The starting design is a 65-residue minibinder, modelled against a ParB/Sulfiredoxin domain-containing protein from Devosia.

Target sequence: MIELPPAIEEYWYAFDWNVEALWALDLPSEAFPIDKLLWHLDVPLWELDGHRYALTPRQVLRSPYRYDKEYRRVRAASLVFPIEITRLKGRWLILDGVHRMTRAHEDGHEEIFVRKVPRKLIR

Starting binder sequence: NNFFPFGDSSEAVQRRDEKAGELLASIEESYKQGDTAAKNYYLDELEKQPGTSKAAIEELRKKYP

A model of the two together, with the target as the first chain:
């Protein structure tokens, strides 16, 4: 079992979920206020030096030379693909698309395209 | 294991982003050259990529008329 950051520990799902399965869901895309997603900037969601859950998106944005590998992924993230999100315990949780959200934030977007995944699918 | 939110860090996401970047560059270049057939071909190819937003593609078509 992988230890998760406290901020997302209660959202961990046992459902074995790959990104292609997520993309295959027939869900509508809609514009969504990025403000509801910015809390992810401060969660150590990314790997650093082989250690999972060690690097926050905000750290990457503040020190792009230091975290060049992850920053390049942020800049390469394509916004033609909507972010998959779900509503859980009073928050919107990103299921796929943290790099896309991070890029959109750095680029000054106020809205981003999302797909809302029904909570029942992710237990 | 399903590791929320691991999002777009997988190889599949990276390959999708790389292809989309190539297509977006081809769209812009074709548009600058006035090659409408090529531009539309690349827009159609981008729309075929897995998980694209129809709304995002519509915005691109408006940007590259």

The binder's first helix lies across target Val19, Trp23, Arg73 and the loop from Ala77 to Phe81. The binder loop between helices 2 and 3 also meets target Trp23 and Phe81, and its Ser53 makes a backbone hydrogen bond with target Val80. Helix 3 rests on target Phe113. All structures and binding outcomes here are computer predictions, not measurements. Each round edits the parent sequence, the best design up to that point, and is compared with it.

Round 1 makes p.Gln14Ile, and the predicted effect is neutral. In helix 1, glutamine and isoleucine both lie against target Arg73, suggesting that this contact does not need a polar amide. Binder Asp8 gains hydrogen bonds near target Arg73 and Gly97, without evident benefit. The parent sequence stays.

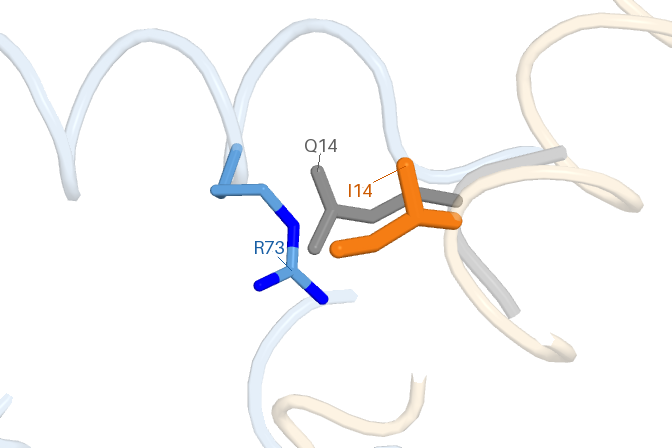
The p.Gln14Ile edit beside target Arg73, with the old side chain gray, the new one orange and the target blue. In every panel, a dashed line is a polar contact in that particular model; only those that persist from model to model count as bonds in the text.

Round 2 pairs p.Asn2Arg with p.Ala12Val, and the calculation has no real preference. Val12 in helix 1 extends alanine's contact with target Trp23 to Val19 and Glu20. In the binder's N-terminal loop, Arg2 loses the faint contacts asparagine had around target Trp12. The changes may offset each other or both matter little; neither is kept.

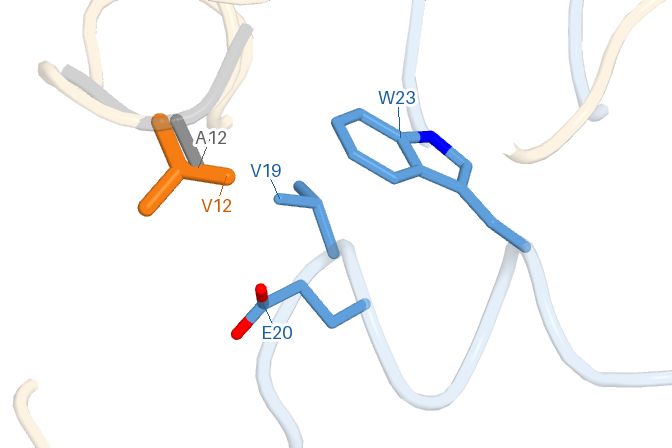
The p.Ala12Val edit with target Val19, Glu20 and Trp23.

In round 3, p.Gly51Val and p.Ala55Val together are predicted to stabilize the complex. Gly51, in the loop before helix 3, only grazes the target, whereas valine settles against target Trp23 and Arg115. Val55 in helix 3 keeps alanine's contact with target Phe113. Binder Ser53 trades target Pro82 for Phe113, while binder Val13 leaves target Trp23 and binder Glu59 slips from Phe113. Added nonpolar surface against aromatic rings plausibly explains the gain, though neither valine can be credited alone. Both enter the parent sequence.

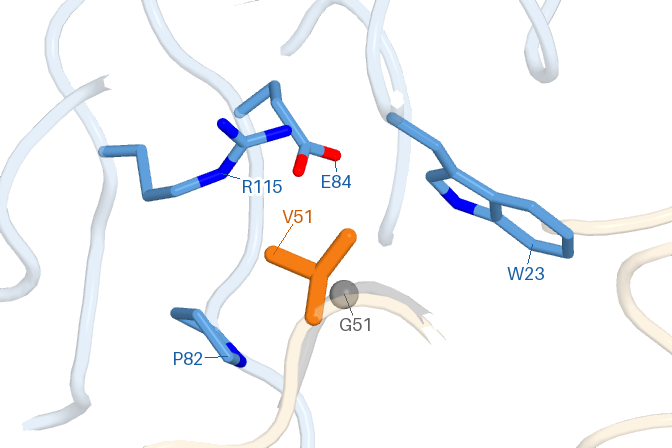
The p.Gly51Val edit with target Trp23, Pro82, Glu84 and Arg115.

Round 4 introduces p.Arg16Phe, which is strongly disfavored by the calculation. Arg16 in helix 1 lies against target Trp23 and Phe81, close to the like charge of target Arg100. Phenylalanine removes that charge, yet the model can no longer place the binder reliably. Arginine's long, flexible chain and flat cationic tip may suit these rings in a way a rigid aromatic group cannot. Arg16 is retained.

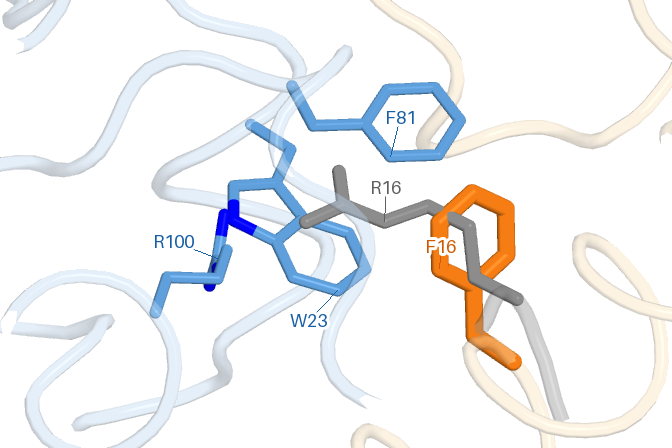
The p.Arg16Phe edit with target Trp23, Phe81 and Arg100.

For p.Ala20Arg with p.Val51Ile in round 5, the predicted effect is strongly negative. Arg20 in helix 1 still touches target Phe81, but brings bulk and another positive charge near target Arg100. Ile51 keeps target Trp23 and loses Arg115. The binder shifts: its Arg16 leaves target Phe81 and pairs with target Asp96, and its Asp17 leaves target Ala77. Crowding and repulsion are plausible causes, but this round cannot divide the blame. Both edits are dropped.

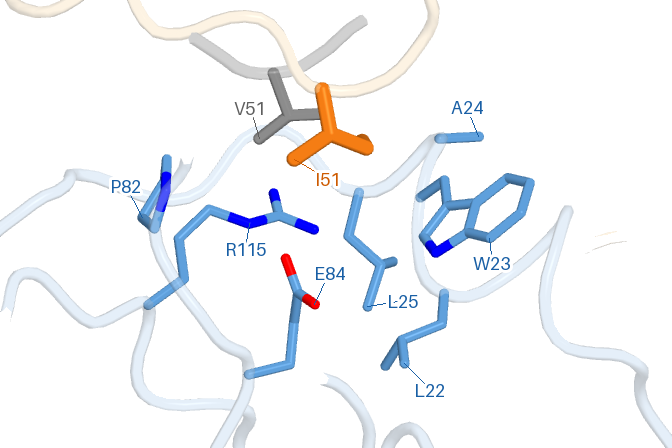
The p.Val51Ile edit among target residues including Trp23, Pro82 and Arg115.

Round 6, p.Leu43Ile, leaves predicted stability about where it was. Neither isomer at this helix 2 position holds a contact with the target. Binder Ala56 loses target Phe113 at no apparent cost, and the parent sequence is unchanged.

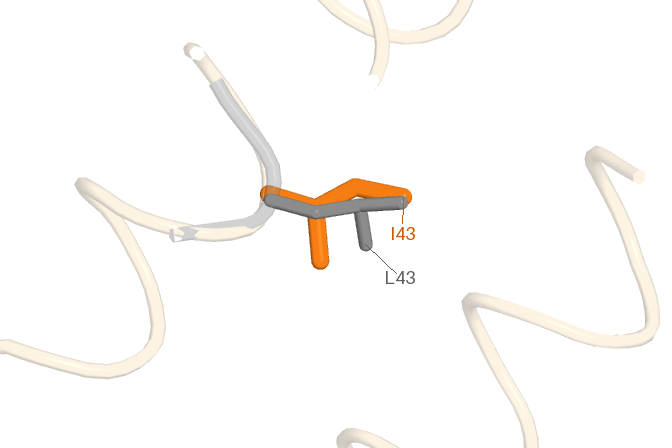
The p.Leu43Ile edit, with no target residue near enough to draw.

The edit in round 7, p.Asp17Asn, is predicted to destabilize the complex. Asparagine preserves the hydrogen bond from helix 1 to the backbone of target Ser78 but loses contact with target Ala77. Farther off, binder Phe6 loses target Ile8. Since the two side chains are similar in size, the negative charge may matter, perhaps as a stronger hydrogen-bond acceptor in an arginine-rich neighborhood. Asp17 stays.

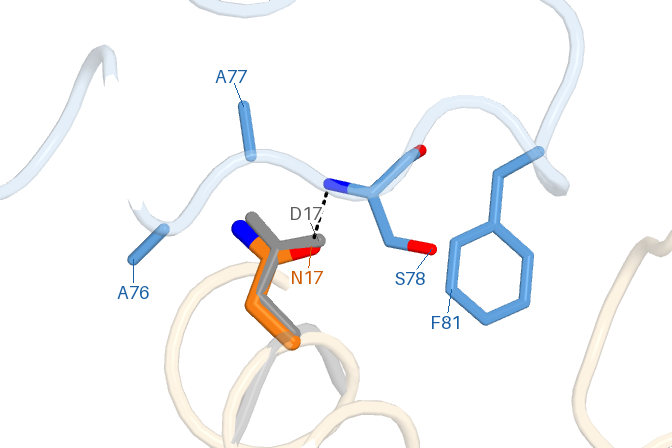
The p.Asp17Asn edit with target Ala76, Ala77, Ser78 and Phe81.

Round 8 combines p.Leu24Ser and p.Glu59Phe, with no appreciable predicted effect. Leu24 in helix 1 only brushes target Ser78, and Glu59 in helix 3 only brushes target Phe113. Neither replacement makes a lasting contact, so the new ring finds no partner and little seems to be lost. The pair is set aside.

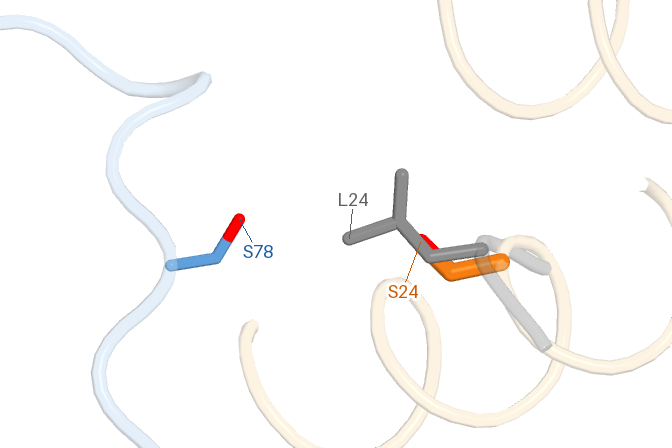
The p.Leu24Ser edit beside target Ser78.

Round 9 applies p.Gln14Ile with p.Ala56Val, and the pair is favored by the calculation. Ile14 again lies against target Arg73, while Val56 in helix 3 offers a larger nonpolar side chain to target Val80 and Phe113, the same partners alanine had. Binder Asp17 gains a salt bridge with target Arg73, and binder Ser53 loses target Phe113. The neutral result of round 1 points toward Val56, but that was a different parent sequence, and the edits may cooperate. Both are carried forward.

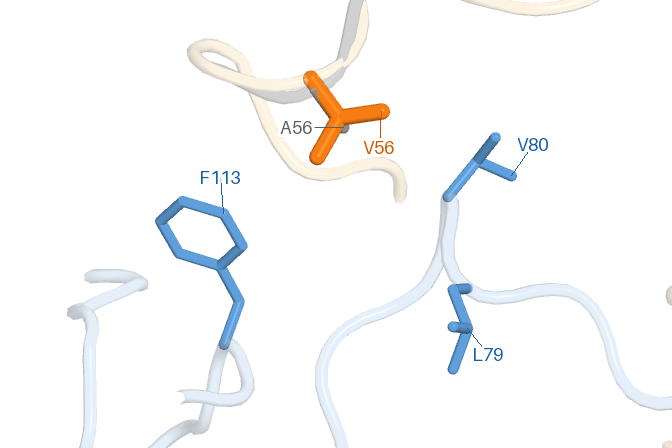
The p.Ala56Val edit with target Leu79, Val80 and Phe113.

With p.Phe3His and p.Ser10Thr in round 10, the calculation comes out about even. In the N-terminal loop, Phe3 rests on target Trp17, whereas histidine rests on target Arg52. Threonine, like serine, scarcely reaches target Val19. Swapping one contact for another appears to bring no advantage, and neither edit is adopted.

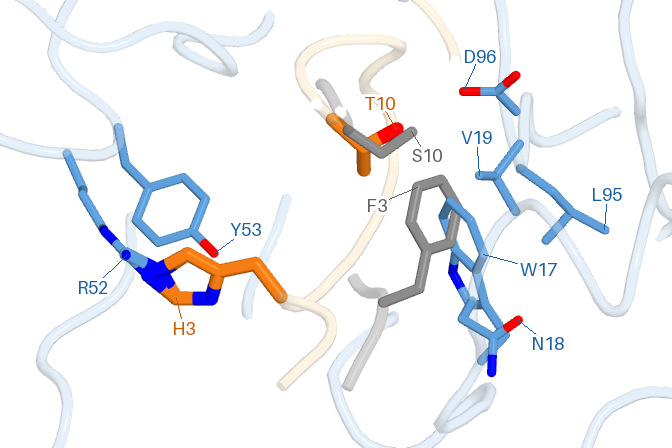
The p.Phe3His and p.Ser10Thr edits with target residues including Trp17, Val19 and Arg52.

In round 11, p.Ser10Leu plus p.Arg16Val is predicted to destabilize the complex severely. No dependable binding arrangement emerges. Ser10, in the loop before helix 1, had only a marginal contact with target Val19, while Arg16 spanned target Trp23 and Phe81. A short, branched valine seems unlikely to replace that reach, which fits round 4, although the leucine may also contribute. Both are discarded.

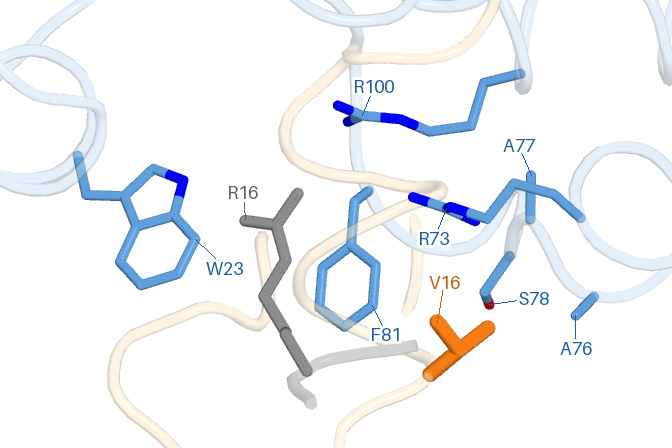
The p.Arg16Val variant laid onto the earlier design's pose, with target residues including Trp23, Phe81 and Arg100.

Round 12 brings p.Phe6Ile and p.Ala20Leu, and the calculation strongly disfavors them. The binder's position becomes uncertain. In the parent sequence, Phe6 of the N-terminal loop nestles among target Ile8, Tyr11, His40, Leu45 and Leu93, and Ala20 sits against target Phe81. Isoleucine may underfill the first site, leucine may overfill the second, or both. The parent sequence stands.

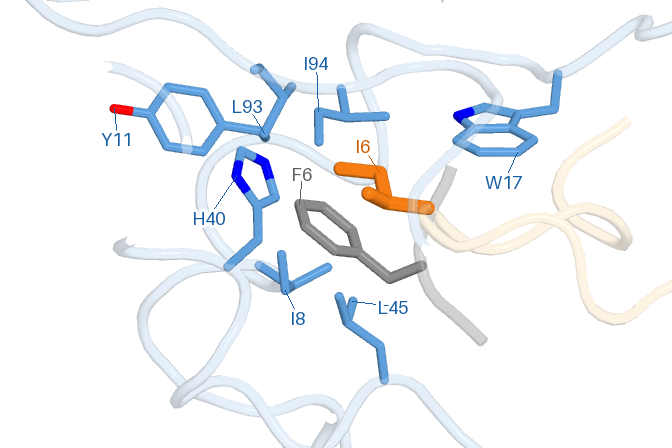
The p.Phe6Ile edit among target residues including Ile8, Tyr11, His40, Leu45 and Leu93.

The predicted effect of p.Glu59Lys in round 13 is negligible. Neither side chain at this helix 3 position engages the target steadily, which probably explains why reversing the charge matters so little. The edit is not kept.

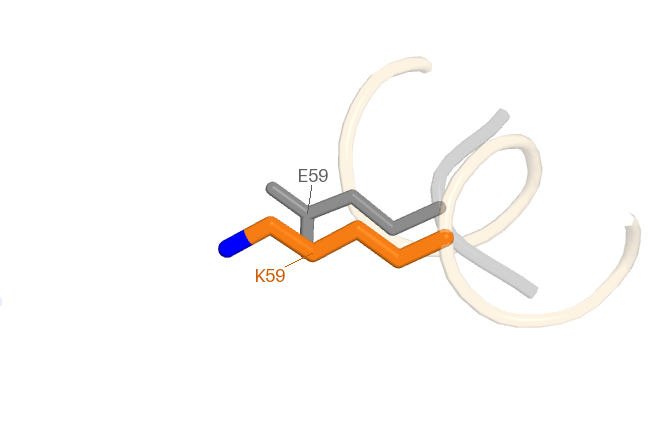
The p.Glu59Lys edit, with no target residue within drawing range.

Round 14 tests p.Asn1Met, which is neither favored nor disfavored by the calculation. The binder's first residue has no persistent target contact, whether polar or hydrophobic. Asn1 remains.

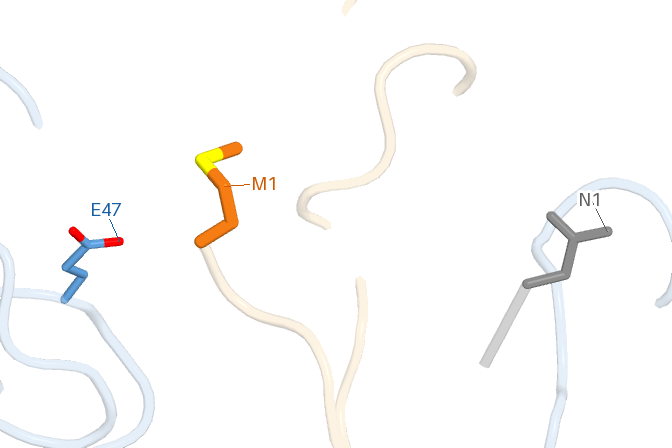
The p.Asn1Met edit near target Glu47, with the old binder laid onto the new pose.

Round 15 joins p.Val13Ala to p.Val51Glu, and the predicted effect is negative. In helix 1, Val13 touches target Val19, while alanine touches target Trp23 instead. Glu51 keeps valine's contacts with target Trp23 and Arg115 and adds a salt bridge to the latter, but neighboring binder Thr52 loses target Phe81. The ion pair may not repay the cost of holding a charge beside tryptophan, or the lost Val19 contact may be responsible. Both valines stay.

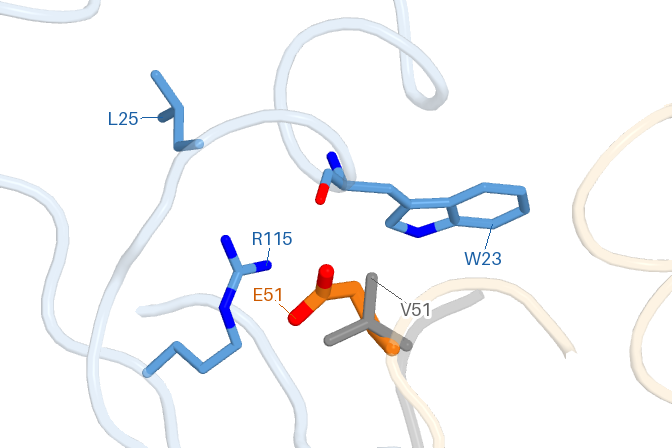
The p.Val51Glu edit with target Trp23, Leu25 and Arg115.

In round 16, p.Ala20Arg alone is strongly disfavored by the calculation. As in round 5, arginine touches target Phe81 near the like-charged target Arg100, binder Arg16 gives up Phe81 for a salt bridge with target Asp96, and binder Asp17 loses target Ala77. Binder Ala12 also leaves target Trp23. This edit therefore suffices for a large predicted loss. Together with round 12, it suggests that position 20 has little spare room, with charge repulsion a possible extra penalty. Ala20 is retained.

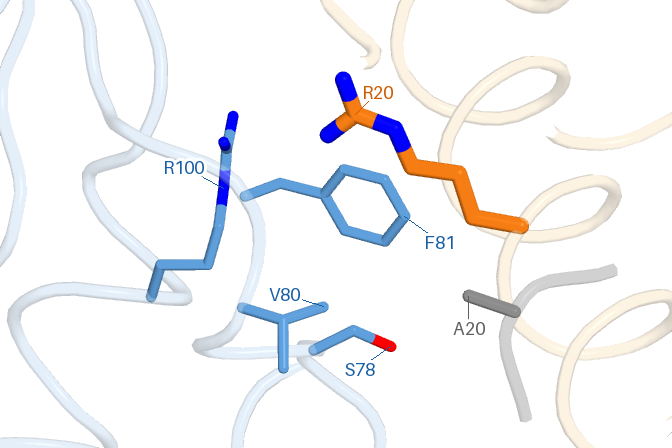
The p.Ala20Arg edit with target Ser78, Val80, Phe81 and Arg100.

The round 17 edits, p.Phe4Leu and p.Thr52Phe, are predicted to destabilize the complex greatly. The model settles on no trustworthy placement. Phe4 in the N-terminal loop had rested on target Trp12 and Tyr13, and Thr52 in the loop before helix 3 on target Phe81. Removing one aromatic ring or forcing in the other could each be the cause. Neither edit is taken up.

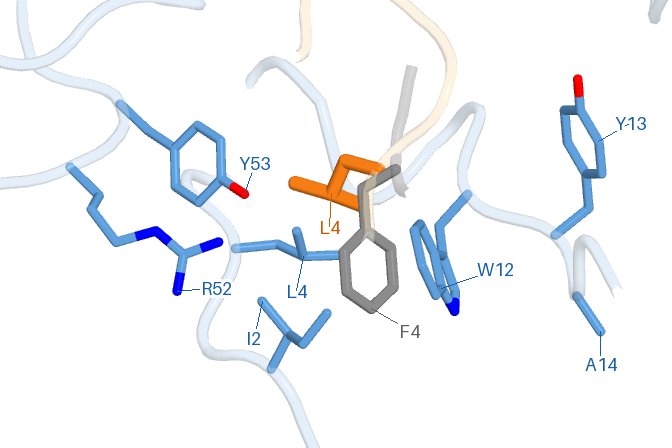
The p.Phe4Leu edit among target residues including Trp12, Tyr13 and Tyr53.

Round 18 couples p.Phe3Pro with p.Arg16Lys, and the predicted effect is sharply negative. The binder lacks a convincing docked position. Proline removes the ring that touched target Trp17 and constrains the binder's backbone. Lysine keeps the positive charge but lacks arginine's flat guanidinium group, which may matter beside target Trp23 and Phe81. That reading fits the other replacements of Arg16, though proline confounds it. Both edits are dropped.

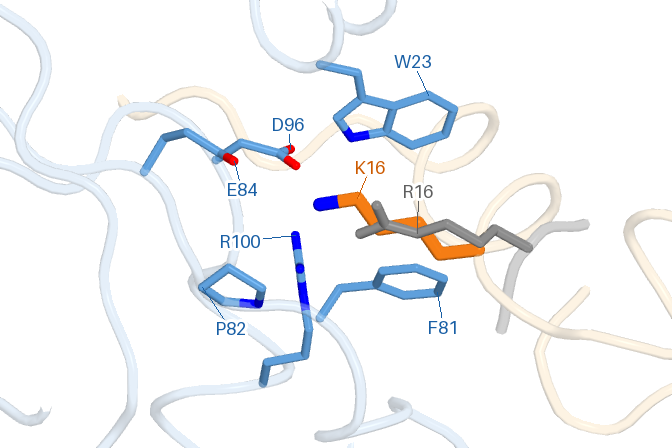
The p.Arg16Lys edit among target residues including Trp23, Phe81, Asp96 and Arg100.

Round 19 makes p.Ser53Leu, which is predicted to stabilize the complex. In the parent sequence, this loop serine contributes a backbone hydrogen bond with target Val80. Leucine preserves the bond and adds side-chain packing against target Val80, Phe81, Pro82 and Phe113. Binder Val51 also gains target Pro82, while binder Thr52 loses target Phe81 and binder Val56 loses target Phe113. Leucine appears to fill a hydrophobic patch that serine left largely uncovered, and the edit is carried forward.

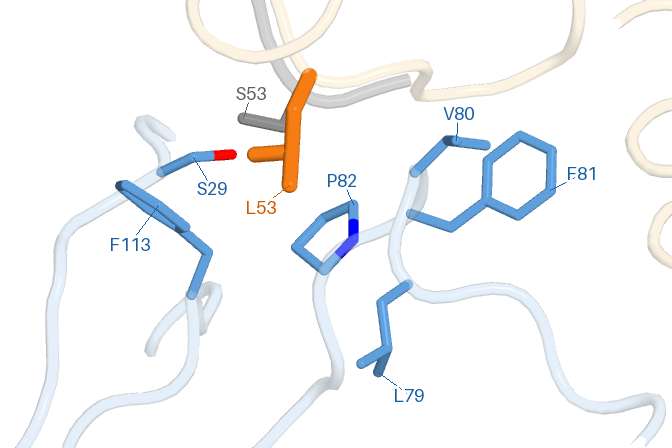
The p.Ser53Leu edit with target residues including Val80, Phe81, Pro82 and Phe113.

The round 19 design is the best overall. It carries p.Gln14Ile, p.Gly51Val, p.Ser53Leu, p.Ala55Val and p.Ala56Val, is strongly favored over the starting design by the calculation, and has a confidently modelled interface.

Final binder sequence: NNFFPFGDSSEAVIRRDEKAGELLASIEESYKQGDTAAKNYYLDELEKQPVTLKVVIEELRKKYP

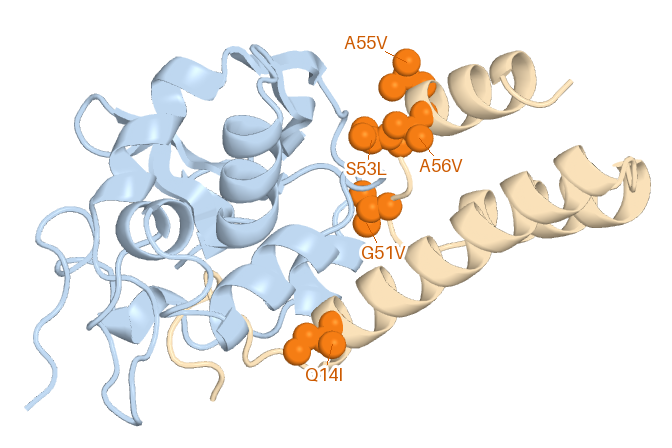
The whole final complex, with the target pale blue, the binder pale orange and the side chains that differ from the start as orange spheres.

Against this target, the predictions favor nonpolar coverage of the surface formed by target Trp23, Val80, Phe81, Pro82 and Phe113. Leucine at binder position 53, with its backbone hydrogen bond intact, has the most direct support. Valines at binder positions 51, 55 and 56 help cover that surface, although each arrived with another edit.

In binder helix 1, the predictions favor arginine at 16 against target Trp23 and Phe81, aspartate at 17 beside target Ser78 and Arg73, and a small alanine at 20 against target Phe81. Binder Val13 and Ile14 add contacts with target Val19 and Arg73. In the binder's N-terminal loop, Phe4 ends up against target Tyr53 and Phe6 against target His40, Leu45 and Leu93; both rings seem worth keeping, on the evidence of paired edits only.

The calculation disfavors replacing binder Arg16, neutralizing Asp17 and placing arginine at position 20. Less certainly, it argues against other bulky residues at 20 or 52 and glutamate at 51. Edits at binder positions 1, 43 and 59 change little, and a new salt bridge is no guarantee of better predicted binding.